# Side-chain swaps at a nanobody interface with CutA

The surface covered by this nanobody ran across a pair of helices and onto the neighbouring loops and strands of CutA, a divalent-cation tolerance protein from Paracoccaceae. It mixed acidic side chains with aromatic and aliphatic patches and some basic residues.

Target sequence: MTDDSPIALKVACPDTDIARTIASAAVGAGLAACGNIIPGVESVFQWQGKVERESEVLLWLTTRTSCLDRLVPLIRKHHPYDLPAITWSITGAEPETADWIKQTTR

Starting nanobody: EVQLVESGGGLVQAGGSLRLSCAASGFTISNSHVYWYRQAPGKEREWVAAILRDGTTIYADSVKGRFTISRDNSKNTVYLQMNSLKPEDTAVYYCNVRENVGPRRAPSYWGQGTQVTVSS

Co-folded model of the target and the binder:
């Protein structure tokens, strides 16, 4: 069993309202310690053989590995895309930050 | 072309009920996620409830057990039944529809809002 590591989870949202809804739900459920909402994102991606561009909002959630099984379904439930781009990295955290993440998530 | 009209707001005493409607034209609401948001004076707009394309309903914790969202496809309309209303439910309520037109495209449409005022 791997450590219950800090997680930086990223999901692109169509606008601030969706990002706020997801962040509030995740933090309120104790599945994320915080959410950062980053407006002004231009996404470039391949769709149906063409390179497409969209204005999006990036939501960055701080959590830990043991929350992912509950967090990802919660994000999908609130997200209007058929395939929201939900990705994460295992991160380091200085000790007081790691303690805070554990204390604010369940 | 796409139009959403909220209705059913008003003044009600605490403990009372209201039913809000969101009537859609210019698209078929059954293929859409529909969200209710509310905004109280001096506060940011907050999510209240949603009914997803597949019929799944989800609620904010503050309204769970008191509010019920439903959809009538024959009338192209979504409803928010609000029971056991509290003064803190006072807000302008907005209907928001998001069409699903691709894996990363969900165009958004908003109504003009309907005022709900709950007096003690």
């Amino acid at each position: 069993m791997t450590d219950d590591s800090p997680i930086a989870l990223k999901v692109a949202c169509p606008d601030t309202d969706i990002a706020r809804t997801i962040a509030s739900a995740a933090v309120g459920a104790g599945l994320a310690a915080c959410g950062n909402i980053i407006p002004g994102v231009e996404s470039v991606f391949q769709w149906q053989g063409k390179v497409e561009r969209e204005s999006e909002v990036l939501l960055w959630l701080t959590t830990r590995t043991s929350c992912l099984d509950r967090l990802v379904p919660l994000i999908r439930k609130h997200h209007p895309y058929d395939l929201p781009a939900i990705t994460w990295s295992i991160t380091g955290a200085e000790p007081e930050t790691a303690d805070w993440i554990k204390q604010t998530t369940r | 072309e796409v139009q959403l009209v909220e209705s059913g707001g008003g003044l009600v005493q605490a403990g009372g009920s209201l039913r809000l409607s969101c009537a859609a034209s210019g698209f078929t609401i059954s293929n859409s996620h529909v969200y209710w948001y509310r905004q109280a004076p001096g506060k940011e707009r907050e999510w209240v409830a949603a009914i997803l394309r597949d019929g799944t309903t989800i609620y904010a914790d503050s309204v769970k057990g008191r509010f019920t969202i439903s959809r009538d496809n024959s009338k192209n309309t979504v409803y928010l039944q609000m029971n056991s209303l509290k003064p803190e439910d006072t807000a302008v309520y907005y209907c928001n529809v998001r069409e699903n037109v691709g894996p990363r495209r969900a165009p958004s449409y908003w109504g003009q809002g309907t005022q709900v005022t709950v007096s003690s």

All structures and outcomes here came from computation, with nothing measured. Numbering is sequential along each chain, without an antibody scheme. Every swap was made in the binder, on the best design so far, which I call the reference.

## Trial 1: Y35F and R98I

In CDR1, Y35 rested on target I18 and hydrogen-bonded to the backbone of target H78. In CDR3, R98 formed a salt bridge with target D15 and lay against target I18 and P80.

The interaction made by this variant was predicted to lose strength against the reference. No reliable pose emerged. Both swaps kept hydrophobic bulk but removed a polar group, and either loss could have mattered.

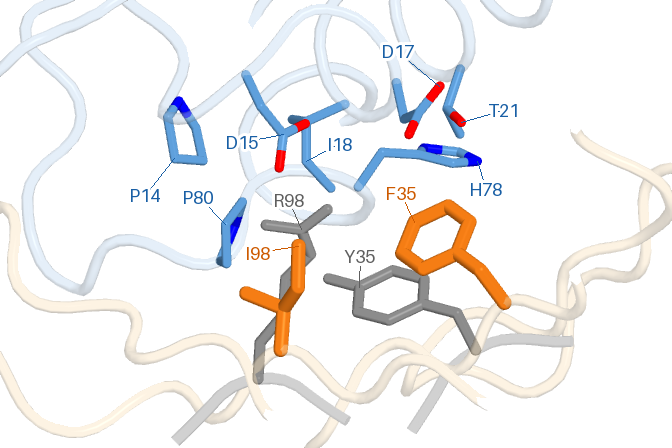
Y35F and R98I near target D15, I18, H78 and P80, with old side chains gray, new ones orange and target residues blue. Each close-up shows one of several predicted models, with close polar atoms joined by dashes; the description keeps to bonds found in a majority of the models.

## Trial 2: R104L

CDR3 residue R104 paired with target E56 and packed against target Y81.

R104L likely disfavored complex formation. The model could not place the variant confidently, but leucine lacks arginine's charge and reach, so losing the salt bridge was a plausible cause.

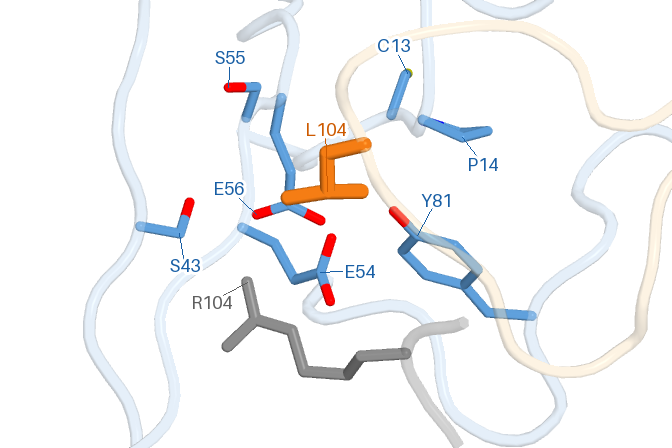
R104L laid onto the earlier design's pose, near target E54, E56 and Y81.

## Trial 3: R98E and R105L

Both CDR3 arginines formed salt bridges, R98 with target D15 and R105 with target E54.

Predicted affinity declined from the reference, and the binding mode became uncertain. Glutamate would put like charges together near D15, while leucine offers E54 no partner. Their separate effects remained unknown.

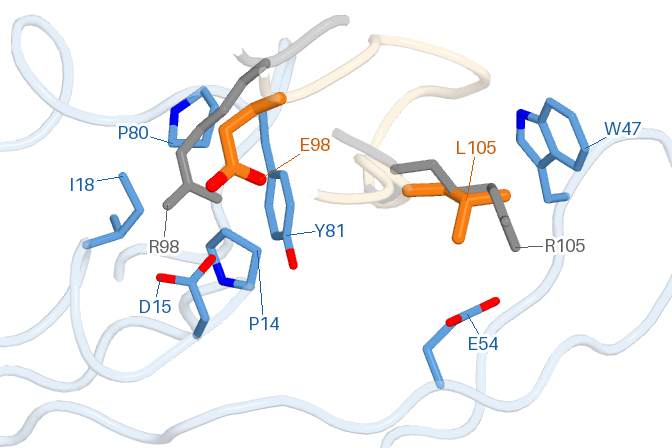
R98E and R105L near target D15, I18, E54 and P80.

## Trial 4: R53F and S108Y

R53 in CDR2 made a salt bridge with target D82, while S108 in CDR3 only grazed target D15.

Compared with the reference, the pair was predicted to reduce affinity. There was no trustworthy pose to inspect. Phenylalanine cannot balance a carboxylate, and tyrosine may have crowded the space left by serine.

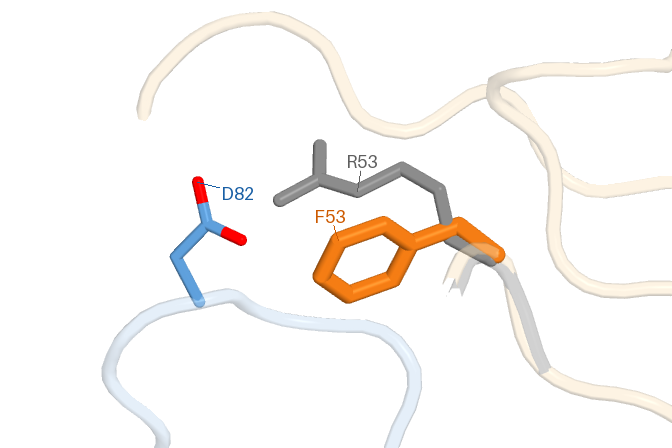
R53F laid onto the earlier design's pose, beside target D82.

## Trial 5: R104N and R105K

These adjacent arginines engaged target E56 and E54 respectively, and R104 also leaned on target Y81.

The variant was a worse predicted binder than the reference, with no dependable placement. Keeping a positive charge at 105 was insufficient here, possibly because the short, neutral asparagine at 104 could not replace arginine.

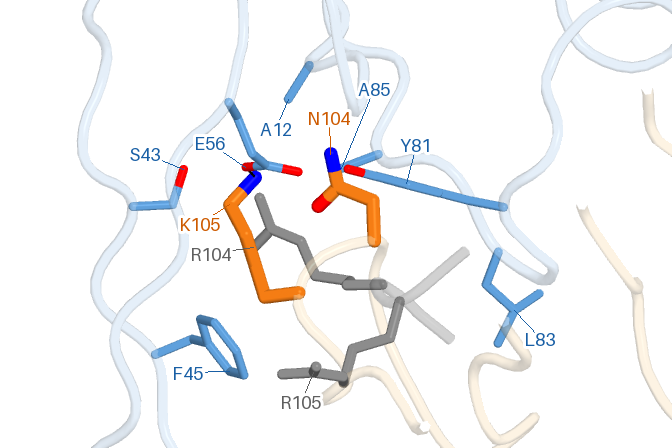
R104N and R105K near target F45, E56 and Y81.

## Trial 6: Y35F

This swap removed just the hydroxyl of Y35, the residue that touched target I18 and hydrogen-bonded to the target H78 backbone.

The modelled interaction lost strength against the reference, and its geometry was unresolved. Since the ring remained, the hydrogen bond was probably important. This swap alone could have accounted for trial 1.

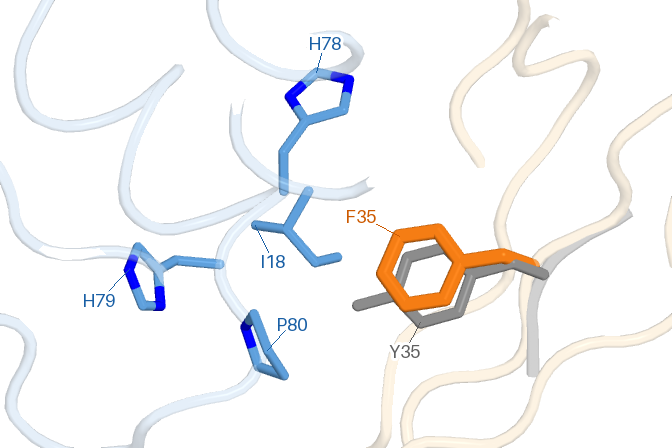
Y35F near target I18, H78, H79 and P80.

## Trial 7: H33V and R105Y

H33 in CDR1 sat against target P80, and R105 paired with target E54.

Together, the swaps likely disfavored complex formation. No convincing pose was found. Tyrosine gave up the charge facing E54 and valine removed a polar ring, so either could have contributed.

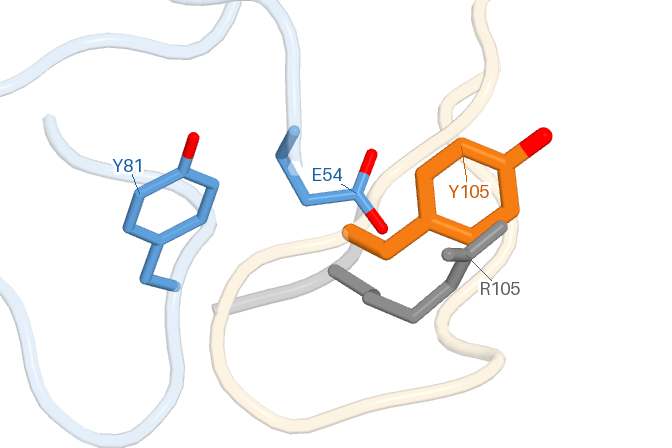
R105Y near target E54 and Y81.

## Trial 8: Y35V and S108T

Y35 supplied packing on target I18 and the hydrogen bond to target H78, whereas S108 brushed target D15.

Computed affinity fell below the reference, without a settled pose. Valine lacks both ring and hydroxyl, so the result agreed with trial 6, although a cost from S108T could not be excluded.

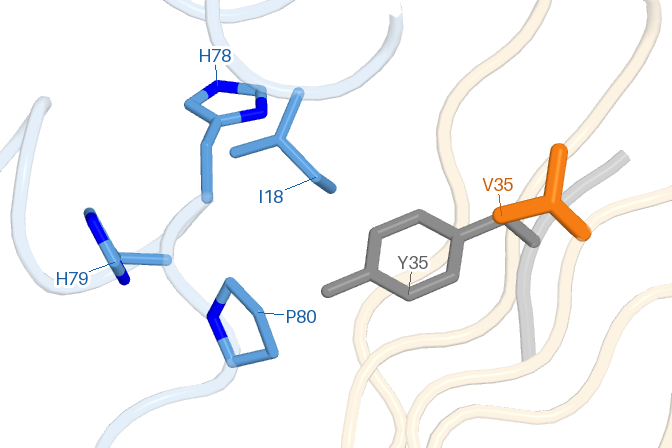
Y35V near target I18, H78, H79 and P80.

## Trial 9: P103V

P103 in CDR3 packed against target W47 and shared a backbone hydrogen bond with target L83.

Compared with the reference, P103V was predicted to reduce affinity, and the complex could not be modelled with confidence. Valine is also hydrophobic, which suggested that proline's ring shape or its restraint on the loop mattered.

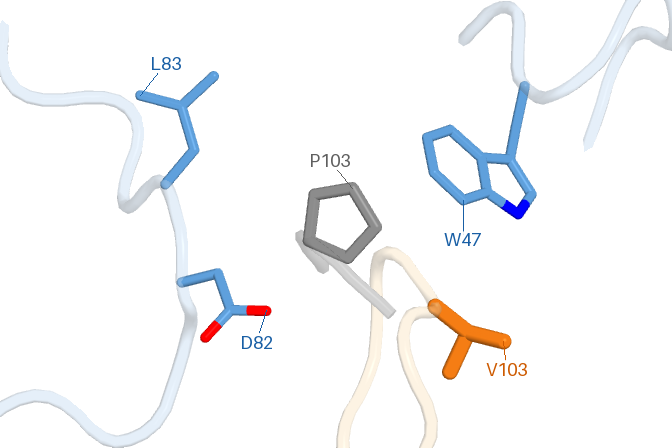
P103V laid onto the earlier design's pose, near target W47, D82 and L83.

## Trial 10: H33N and G102H

H33 rested on target P80, while G102 in CDR3 made only glancing contact with target W47 and D82.

This variant was a better predicted binder than the reference and replaced it. N33 lightly touched the target stretch from K77 to P80. H102 packed on target F45 and W47, hydrogen-bonded to that tryptophan, and made a backbone hydrogen bond with target D82.

Elsewhere, binder N100 switched its hydrogen bond to the D82 backbone, and binder R104 gained one to target Y81. The binder's R53 salt bridge and P103 bond to target L83 disappeared. The added aromatic packing may have helped, but neither swap was isolated.

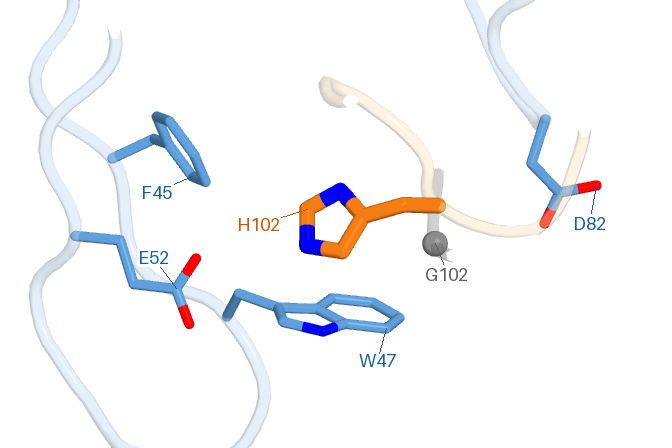
G102H near target F45, W47, E52 and D82.

## Trial 11: N33I and R104M

N33 skimmed target K77 to P80. R104 now paired with target E56, packed on target F45 and hydrogen-bonded to target S43 and Y81.

The interaction was predicted to weaken against the reference, and no clear pose survived. Methionine kept a long side chain without the charge, consistent with the earlier losses at 104, though N33I could have shared the blame.

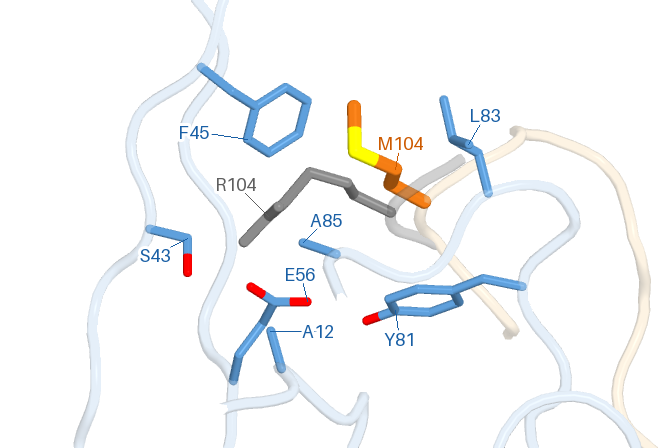
R104M near target S43, F45, E56 and Y81.

## Trial 12: T56F

T56 in CDR2 lay just within reach of target K77.

T56F likely disfavored complex formation, by a large margin. With no credible pose, contacts could not explain the drop. The ring may have been hard to accommodate among this reference's neighbouring side chains.

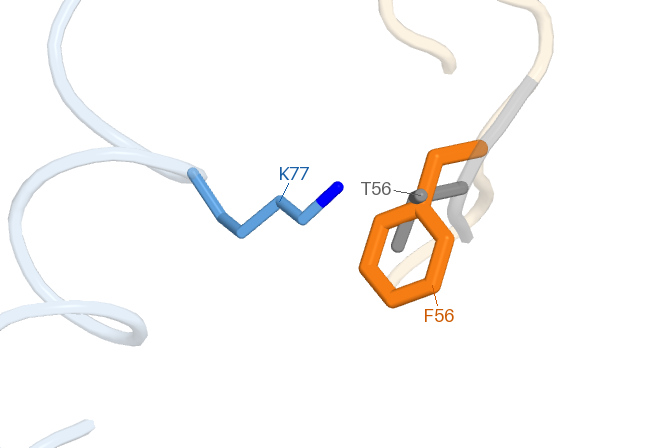
T56F beside target K77.

## Trial 13: H102G and R105S

H102 contacted target F45, W47 and D82, while R105 formed salt bridges with target E52 and E54.

Predicted affinity declined sharply from the reference, leaving the pose in doubt. Serine could not replace those salt bridges, and glycine removed the histidine's packing. The trial did not separate these losses.

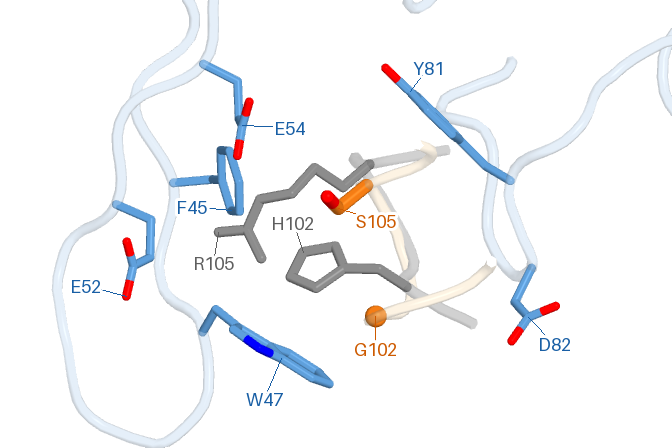
H102G and R105S near target F45, W47, E52 and E54.

## Trial 14: I58D

I58 in CDR2 packed against target H78.

Compared with the reference, I58D was predicted to preserve affinity, and it was not carried forward. D58 packed on target K77 and H78, forming a salt bridge with the lysine and a hydrogen bond with the histidine. Binder E44 also gained packing on target R20. The new polar bonds may only have repaid the cost of stripping water from a carboxylate.

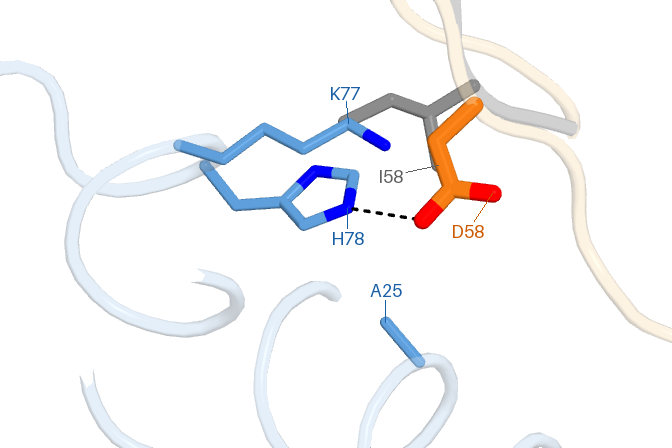
I58D near target A25, K77 and H78.

## Trial 15: L52N and I58D

Both residues sat in CDR2, with L52 against target K77 and I58 against target H78.

The variant was a better predicted binder and became the reference. D58 repeated its contacts from trial 14, while N52 only brushed K77. Binder R53 and N100 regained their earlier bonds to target D82, and binder P103 its bond to target L83, while H102 lost its backbone bond to D82.

Because I58D alone was neutral, L52N made the difference, at least alongside D58. A polar side chain may have suited the charged surroundings better than leucine.

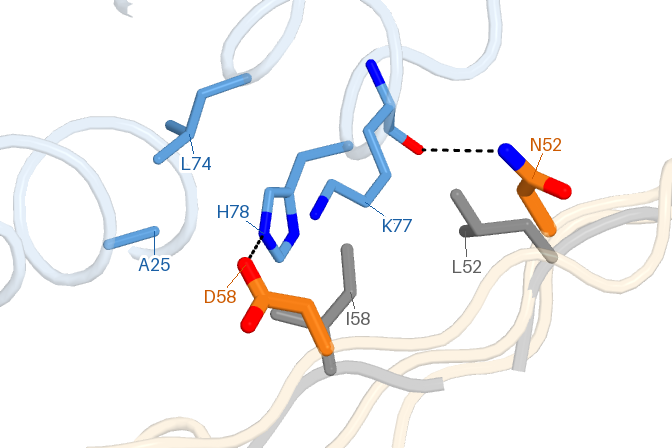
I58D and L52N near target L74, K77 and H78.

## Trial 16: T56A and D58N

T56 now packed on target K77, and D58 made its salt bridge to K77 and hydrogen bond to target H78.

The computed interaction lost strength against the reference. A56 had no lasting contact, and N58 kept the packing but neither polar bond. Binder H102 traded its hydrogen bond from target W47 to target E52, while binder Y35 lost packing on target T21 and P103 its bond to target L83. A looser hold around K77 and H78 was a plausible cause, though not traceable to one swap.

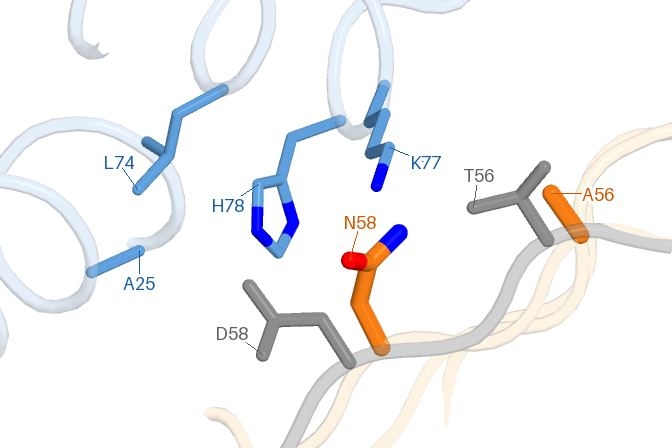
D58N and T56A near target L74, K77 and H78.

## Trial 17: H102G and P107D

H102 packed on and hydrogen-bonded to target W47. P107, also in CDR3, had no persistent target contact.

The pair likely favored complex formation and was carried forward as the reference. Neither new residue touched the target consistently. Binder W47 gained packing on target S24, and binder N100 a hydrogen bond to the target P80 backbone. Binder T56, R104 and R105 gave up some contact with target K77, Y81 and E54 respectively.

These contacts did not clearly explain the gain, which may have reflected loop shape. Histidine at 102 was evidently dispensable in this background.

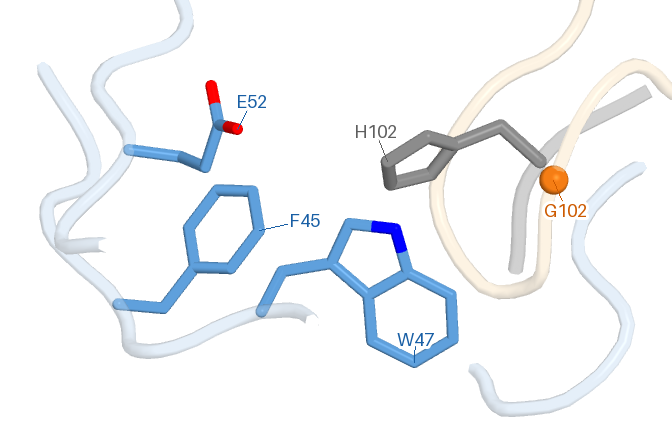
H102G near target F45, W47 and E52.

## Trial 18: A50R and P103T

A50 in CDR2 scarcely reached target H78. P103 lay on target W47 and made backbone hydrogen bonds with target D82 and L83.

Predicted affinity dropped far below the reference, and no reliable arrangement was found. Losing proline echoed trial 9, but a bulky arginine near H78 could also have been disruptive.

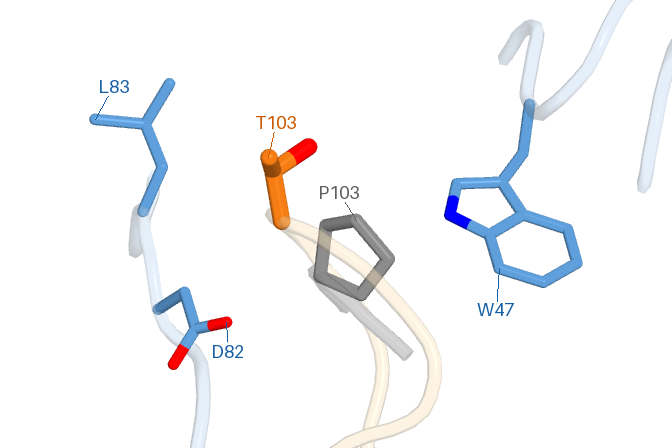
P103T near target W47, D82 and L83.

## Trial 19: T56F

In this reference, T56 made only marginal contact with target K77.

T56F was predicted to enhance affinity greatly, and the variant became the reference. F56 packed on target K77 and H78, although binder D58 lost its salt bridge to K77. The ring plausibly covered the lysine's aliphatic stem and the histidine.

The same swap had fared very badly in trial 12, before L52N, I58D, H102G and P107D. Smaller neighbours at 52 and 58 may have made room, but the CDR3 changes could also have contributed.

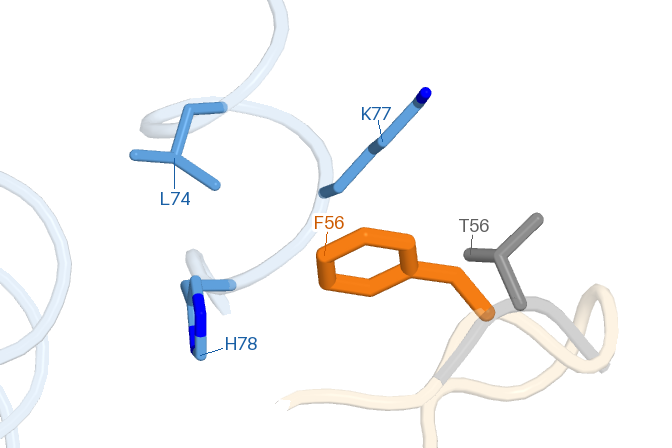
T56F near target L74, K77 and H78.

## What this target wants from a binder

The best design came from trial 19 and carried H33N, L52N, T56F, I58D and P107D. It had a confidently modelled interface and far better predicted binding than the start.

Final nanobody: EVQLVESGGGLVQAGGSLRLSCAASGFTISNSNVYWYRQAPGKEREWVAAINRDGFTDYADSVKGRFTISRDNSKNTVYLQMNSLKPEDTAVYYCNVRENVGPRRADSYWGQGTQVTVSS

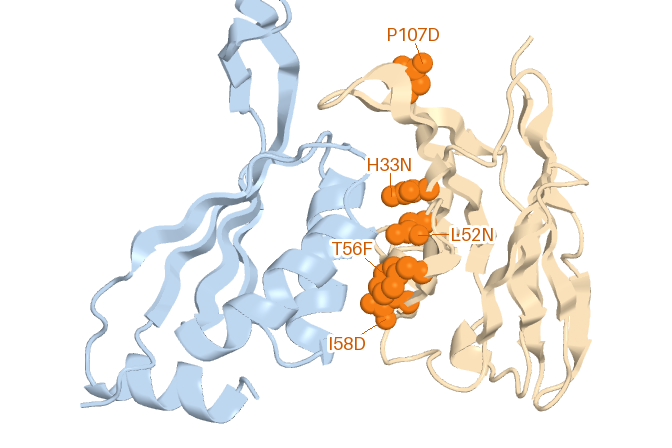
The whole final complex, with the target pale blue, the binder pale orange and side chains that differ from the start as orange spheres.

The predictions favored arginines facing the target's acids: binder R53 at D82, R98 at D15, R104 at E56 and R105 at E54. Only R104 was tested alone. Binder Y35, with its hydroxyl, and P103, against target W47, each also had support from a single swap.

Around target K77 and H78, the favored arrangement combined small polar side chains with an aromatic ring. Binder N33 and N52 hydrogen-bonded to the target backbone, D58 bonded to H78, and F56 covered both residues. Framework residues Y37, E44, R45, W47 and W110 held the target helix spanning D17 to A25, but were never varied.

The predictions argued against neutralizing or reversing the arginines' charge, removing the Y35 hydroxyl or replacing P103. They favored phenylalanine at 56 only in the later background, so that swap should be judged together with the residues around it.